The target was the SpoOB alpha-helical domain-containing protein from Bacillaceae.

Target sequence: MEPKQISINEVLRHTMHDFLNNLHLIQMNIDMGRHEEAKNLIRTYSQKCTQFFDVNNIGLYNTNEWIQTFSMAYNKVSLEVQTTLLKRGAERYDSPLQEYLKRFIDTMYPLLKGYQEQILSVHLYSHDVLEVQVELVGEWTSYTWIDESFTDLFRVEKEMNTESRIKFKLIATERLE

Starting minibinder sequence: MIEKLEELKEVLEEEDQEFADEPQEIIDQLESLLESVKDEDLREELEEYFPFALNVFVENDLPDAEKYAKD

All structures and binding outcomes described here were computed rather than measured.

The first mutant changed binder Asp71 to Gln, at the C-terminus. The starting design could not be placed reliably on the target, so the aspartate had no assignable contacts. With Gln71 in place, the binder was predicted to outbind the starting design, and this mutant became the incumbent. The glutamine made no consistent contact with the target, leaving the gain unexplained.

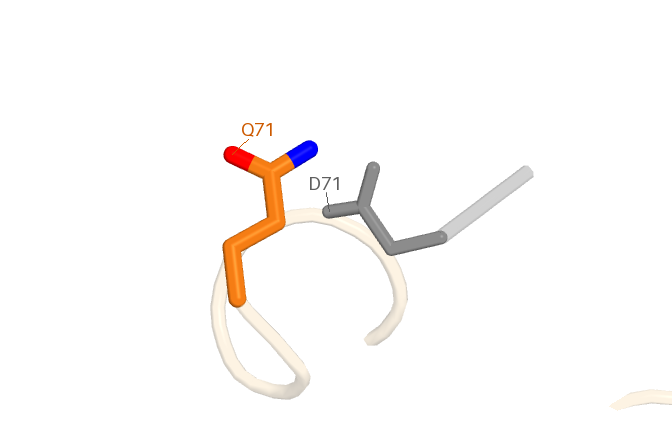
Asp71 to Gln, with the earlier binder superimposed on the new pose, the old side chain gray and the new one orange; target residues, blue in close-ups, were too distant to draw. Each close-up shows one of several predicted models, with close polar atoms joined by dashes; the description keeps to bonds found in a majority of the models.

Binder Leu33, which lay in helix 2 against target Leu23, Ile26 and Gln27, was changed to Ile. In predicted binding, the mutant was greatly improved, and it became the incumbent. Ile33 kept the same neighbors and added a backbone hydrogen bond to target Gln27. Its side chain branches closer to the backbone and may have fitted this largely hydrophobic patch more snugly.

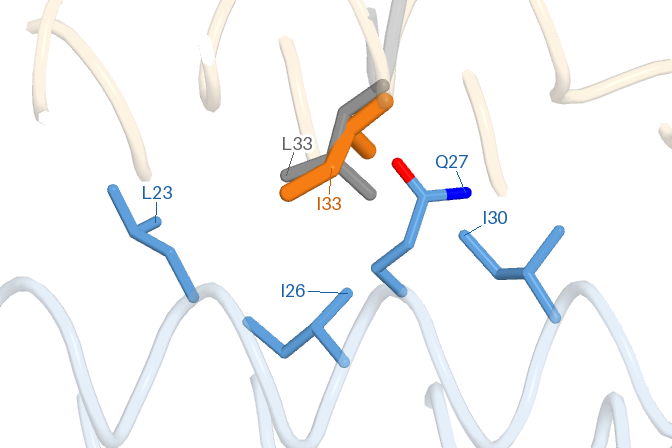
Leu33 to Ile, beside target Leu23, Ile26, Gln27 and Ile30.

In helix 3, binder Leu42 rested against target Ile30, His35, Ala38 and Lys39. Applied to the incumbent, Leu42 to Gly was predicted to be highly detrimental to binding and was not kept. The mutant had no dependable binding pose. Glycine probably left this patch uncovered, and its flexibility may also have loosened the helix.

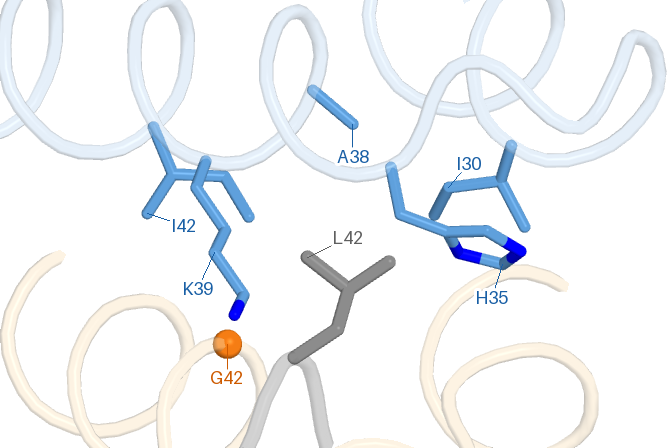
Leu42 to Gly, with target Ile30, His35, Ala38, Lys39 and Ile42.

The next mutant combined Ile33 to Lys with Tyr68 to Arg. Binder Ile33 contacted target Leu23, Ile26 and Gln27, while Tyr68, late in helix 3, touched target Ile8 and Asn9 and hydrogen-bonded to the latter. Under these changes, the modelled interface became much weaker, and the incumbent stood. No reliable pose emerged. Placing charges against hydrophobic surfaces was a plausible cause, although the effects of the two changes could not be separated.

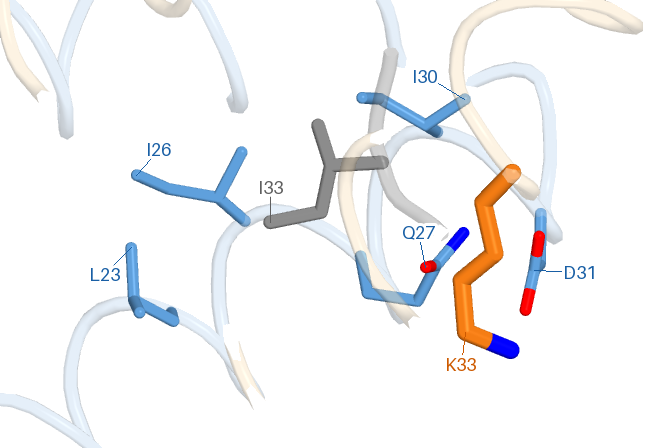
Ile33 to Lys, with the mutant superimposed on the earlier pose near target Leu23, Ile26, Gln27, Ile30 and Asp31.

Gln17 to Phe was paired with Ala53 to Phe. Binder Gln17, in helix 2, only grazed target Asn9, whereas binder Ala53, in helix 3, sat against target Phe19. With both phenylalanines in place, the binder was predicted to fall far short of the incumbent, and neither was retained. The mutant could not be positioned with confidence. A ring may have been too bulky for the space around Ala53, but neither change was tested alone.

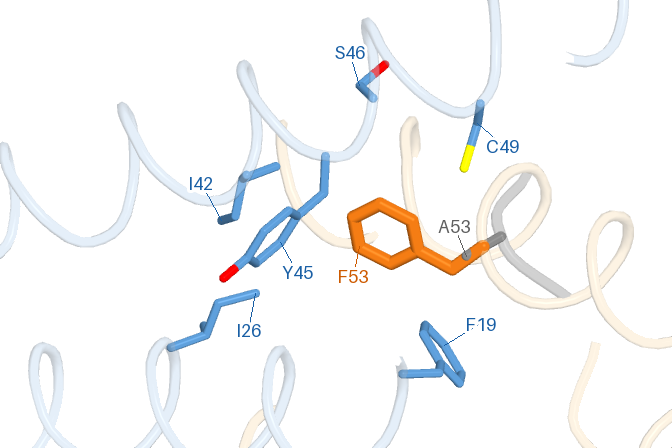
Ala53 to Phe, among target Phe19, Ile26, Ile42, Tyr45, Ser46 and Cys49.

Binder Leu42, in contact with target Ile30, His35, Ala38 and Lys39, was then changed to Asn. In computed binding, this mutant was severely impaired, so leucine stayed. Its placement on the target was uncertain. Asparagine is branched like leucine but smaller and polar, which suggested that the site needed nonpolar bulk and that simply having a side chain was insufficient.

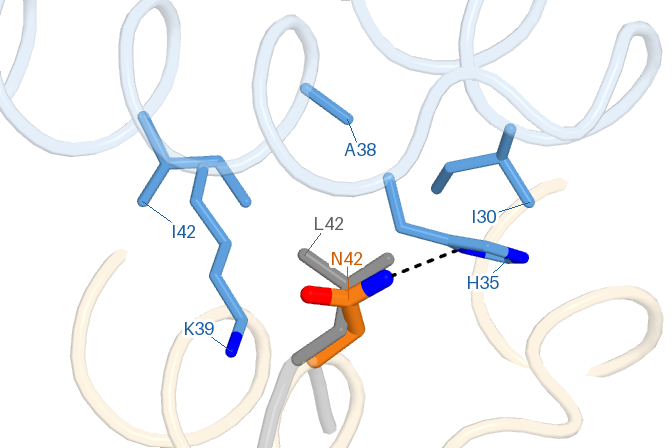
Leu42 to Asn, with target Ile30, His35, Ala38, Lys39 and Ile42.

Binder Asp39, in the loop between helices 2 and 3, formed a hydrogen bond to target His35. In this binder, Asp39 to Tyr was predicted to be roughly neutral for binding and was not carried forward. The tyrosine leaned on the same histidine. Elsewhere, binder Leu8 reached target Leu12, and binder Asp41 formed a salt bridge with target Lys39. However, binder Glu45, Ala65 and Tyr68 lost their packing against target Lys39, Leu12 and Asn9, respectively, so gains and losses may have cancelled.

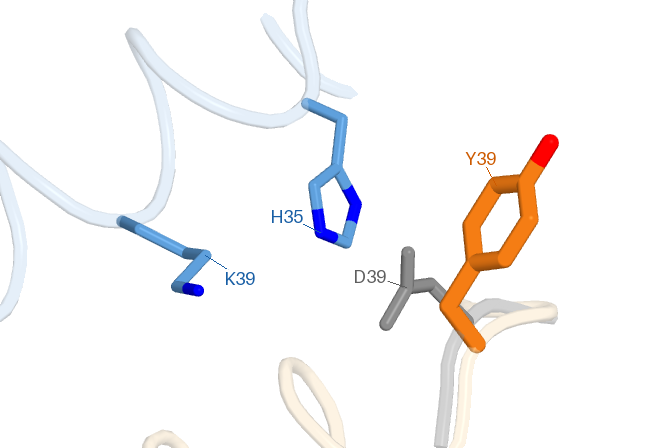
Asp39 to Tyr, near target His35 and Lys39.

Leu54 to Ile and Asp64 to Trp were made together in helix 3, where binder Leu54 touched target Phe19 and binder Asp64 touched target Ile8. Under this pair of changes, the predicted interface became stronger, and both entered the incumbent. Trp64 spread across target Ile8, Val11, Leu12 and Glu65, while Ile54 only brushed target Phe19, and the binder's own Phe19 lost contact with target Met16. Covering a mostly hydrophobic surface with an indole in place of a carboxylate offered a plausible explanation, but the gain could be assigned only to the pair.

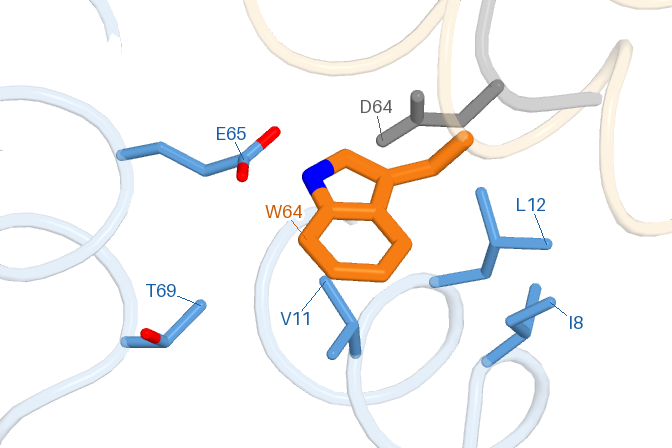
Asp64 to Trp, with target Ile8, Val11, Leu12, Glu65 and Thr69.

Another mutant carried Phe19 to Ser and Ala65 to Arg. Binder Phe19, in helix 2, lay against target Asn9 and Arg13, and binder Ala65, in helix 3, made marginal contact with target Leu12. With both changes in place, the binder was expected to roughly match the incumbent, which was retained. Ser19 made a backbone hydrogen bond to target Arg13, and Arg65 skimmed target Ile8, Asn9 and Leu12. Binder Leu8 gained packing with target Met16, as did binder Leu12 with target Asn9 and Leu12, while binder Asp61 lost its hydrogen bond to target Thr15. The added helix 1 contacts may have compensated for the missing ring.

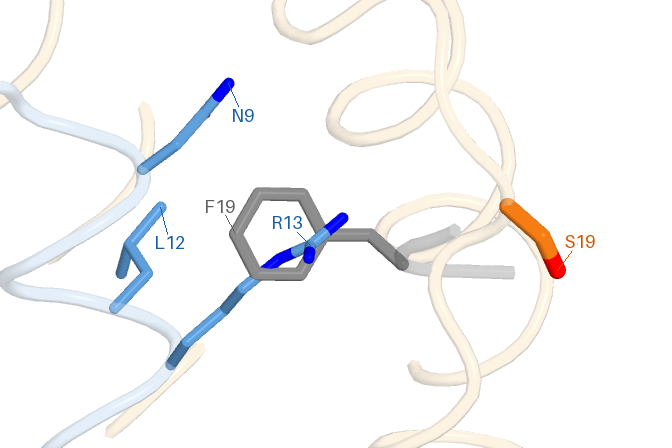
Phe19 to Ser, beside target Asn9, Leu12 and Arg13.

Binder Leu8, a helix 1 residue that scarcely reached target Met16, was changed to Ile. In predicted binding, the mutant was essentially unchanged, and it was set aside. Ile8 had no persistent target contact, although binder Glu22 gained packing and a hydrogen bond with target His17. Position 8 was probably too peripheral for this conservative change to matter.

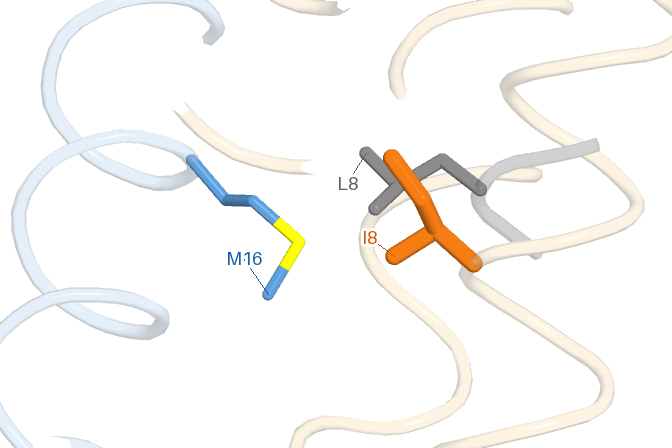
Leu8 to Ile, shown with target Met16.

Binder Asp61, in helix 3, both touched and hydrogen-bonded to target Thr15. Applied to the incumbent, Asp61 to Val was predicted to benefit binding and was kept. Valine gave up the hydrogen bond but remained against the threonine. Binder Phe19 also regained target Met16, and binder Trp64 reached target Thr69. The hydrogen bond may not have repaid the cost of stripping water from a carboxylate, whereas valine could pack there without that penalty.

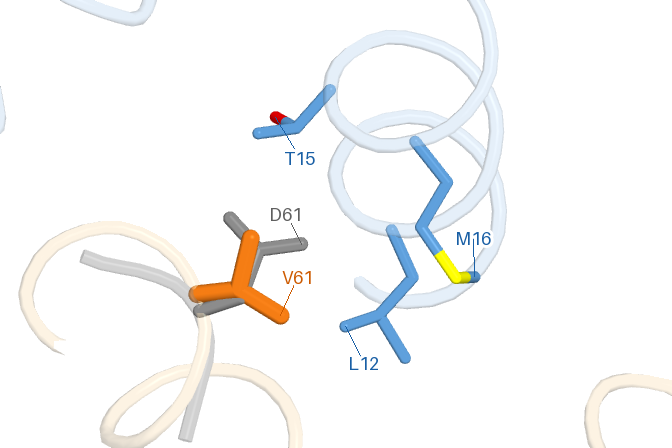
Asp61 to Val, with target Leu12, Thr15 and Met16.

Gln29 to Met altered a binder helix 2 residue that lay against target Leu20, Leu23 and His24 and hydrogen-bonded to target His24 and Gln27. Under this change, the computed interface became neither clearly stronger nor clearly weaker, and glutamine was retained. Met29 contacted target Leu23, His24 and Gln27 without those hydrogen bonds. This mixed polar and nonpolar surface seemed to accept either type of flexible side chain.

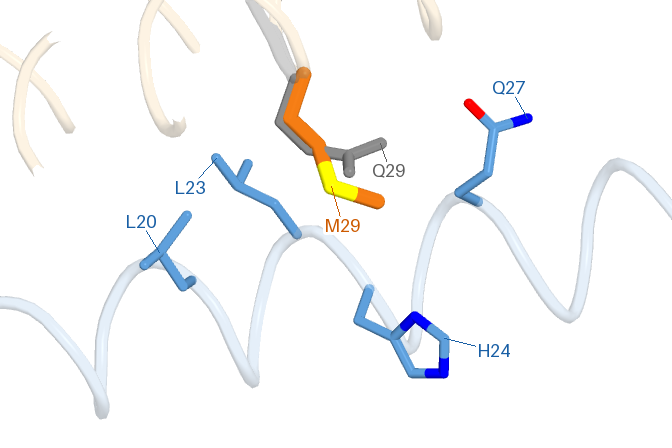
Gln29 to Met, alongside target Leu20, Leu23, His24 and Gln27.

Binder Leu42, seated among target Ile30, His35, Ala38 and Lys39, was changed to Glu. With Glu42 in place, the binder was predicted to underperform the incumbent by a wide margin, and the change was dropped. Glutamate touched only target His35. Binder Val37 picked up target Ile30, but binder Glu45 lost its salt bridge to target Arg43, and binder Tyr49 lost target Tyr45 and Ser46. Together with the glycine and asparagine mutants, this suggested that hydrophobic packing at position 42 anchored the early part of helix 3.

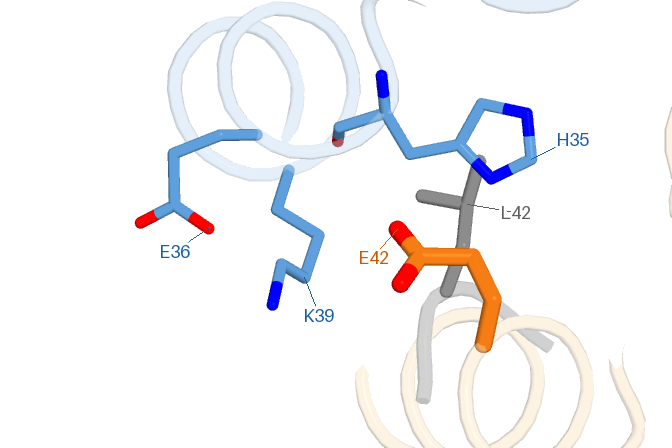
Leu42 to Glu, with the earlier binder superimposed on the new pose near target His35, Glu36 and Lys39.

Binder Trp64, which now covered target Ile8, Val11, Leu12, Glu65 and Thr69, was changed to Lys. In modelled binding, the mutant was impaired, so tryptophan stayed. Lys64 still reached target Ile8, Val11 and Leu12, but not Glu65 or Thr69. Also lost were the contact of binder Asn60 with target Gln68 and the salt bridge from binder Lys67 to target Glu65. The slender lysine chain apparently replaced only part of the broad indole surface.

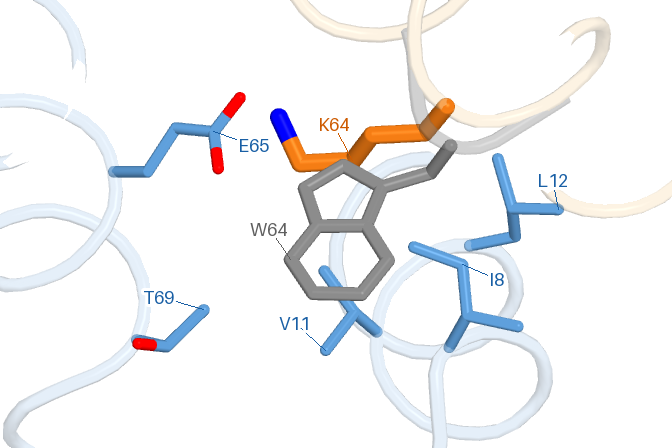
Trp64 to Lys, with target Ile8, Val11, Leu12, Glu65 and Thr69.

A turn further along helix 3, binder Lys67 touched target Ile8 and paired with target Glu65. In this binder, Lys67 to Phe was predicted to be detrimental to binding and was not adopted. Phenylalanine kept the contact with target Ile8 but could not form the salt bridge, and binder Trp64 lost target Thr69. The charge pair was probably worth more here than additional hydrophobic bulk.

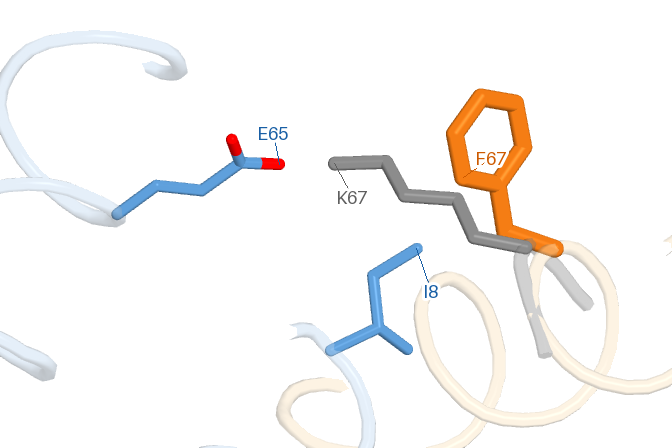
Lys67 to Phe, near target Ile8 and Glu65.

Ser32 to Leu replaced a binder helix 2 residue that hydrogen-bonded to target Gln27. Under this change, the predicted interface remained about as strong, and the incumbent stood. Leu32 rested against the same glutamine, so packing may have made up for the lost hydrogen bond.

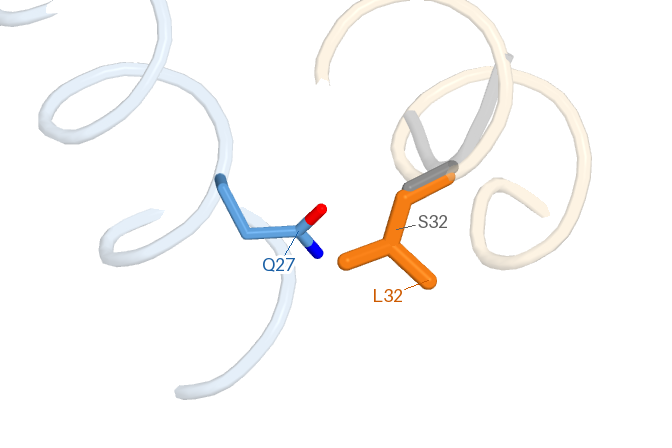
Ser32 to Leu, beside target Gln27.

Binder Phe50, which contacted target Leu23 from helix 3, was changed to Tyr. With Tyr50 in place, the binder was predicted to bind about as well as the incumbent, and phenylalanine was kept. The tyrosine had no stable target contact, which suggested that the original contact contributed little.

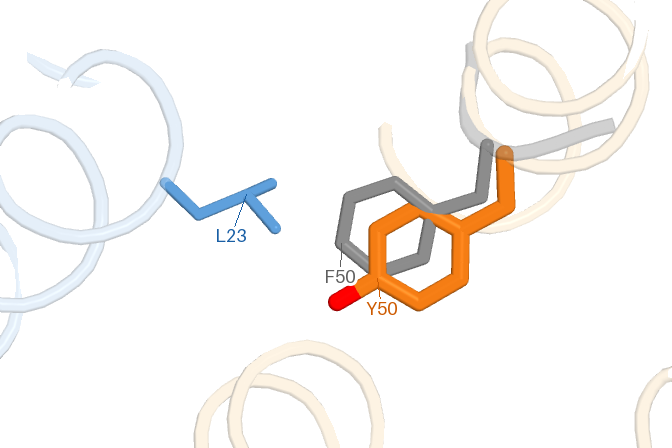
Phe50 to Tyr, shown with target Leu23.

The best design overall carried Leu33 to Ile, Leu54 to Ile, Asp61 to Val, Asp64 to Trp and Asp71 to Gln. It ranked far above the starting design in predicted binding, and its interface was modelled with confidence.

Best design sequence: MIEKLEELKEVLEEEDQEFADEPQEIIDQLESILESVKDEDLREELEEYFPFAINVFVENVLPWAEKYAKQ

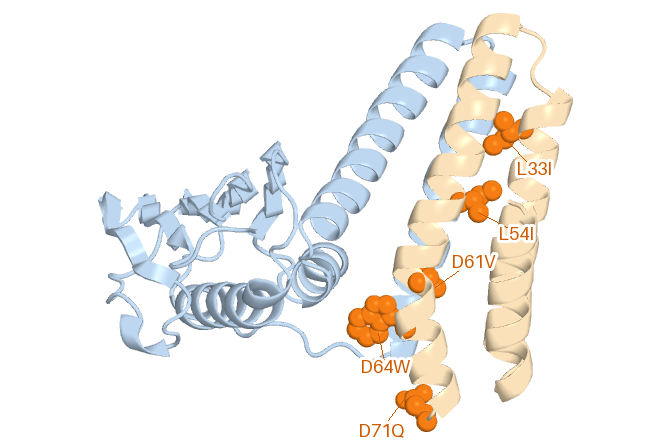
The whole final complex, with the target pale blue, the binder pale orange and the side chains that differed from the start as orange spheres.

Taken together, the predictions favored a binder that laid helices 2 and 3 along an extended, largely hydrophobic face of the target's helices. At one end, they favored aliphatic side chains: binder Ile33 against target Leu23, Ile26 and Gln27, and binder Leu42 against the patch around target Ile30 and Ala38. Toward the other end, they favored a small nonpolar residue at position 61 beside target Thr15, a broad aromatic at 64 over target Ile8, Val11 and Leu12, and a positive charge at 67 near target Glu65. In between, binder Ile26, Ala53 and Phe57 met target Phe19, while binder Tyr49, Phe52 and Val56 lined the target helix from Ile42 to Phe53, although none of these was varied alone.

The changes tried at binder positions 8, 29, 32, 39 and 50, and jointly at 19 and 65, were tolerated without predicted benefit. The predictions disfavored glycine, asparagine or glutamate at 42, lysine in place of the tryptophan at 64, and loss of the salt bridge at 67. They also disfavored positive charges at 33 and 68 and phenylalanines at 17 and 53, each tested only as a pair.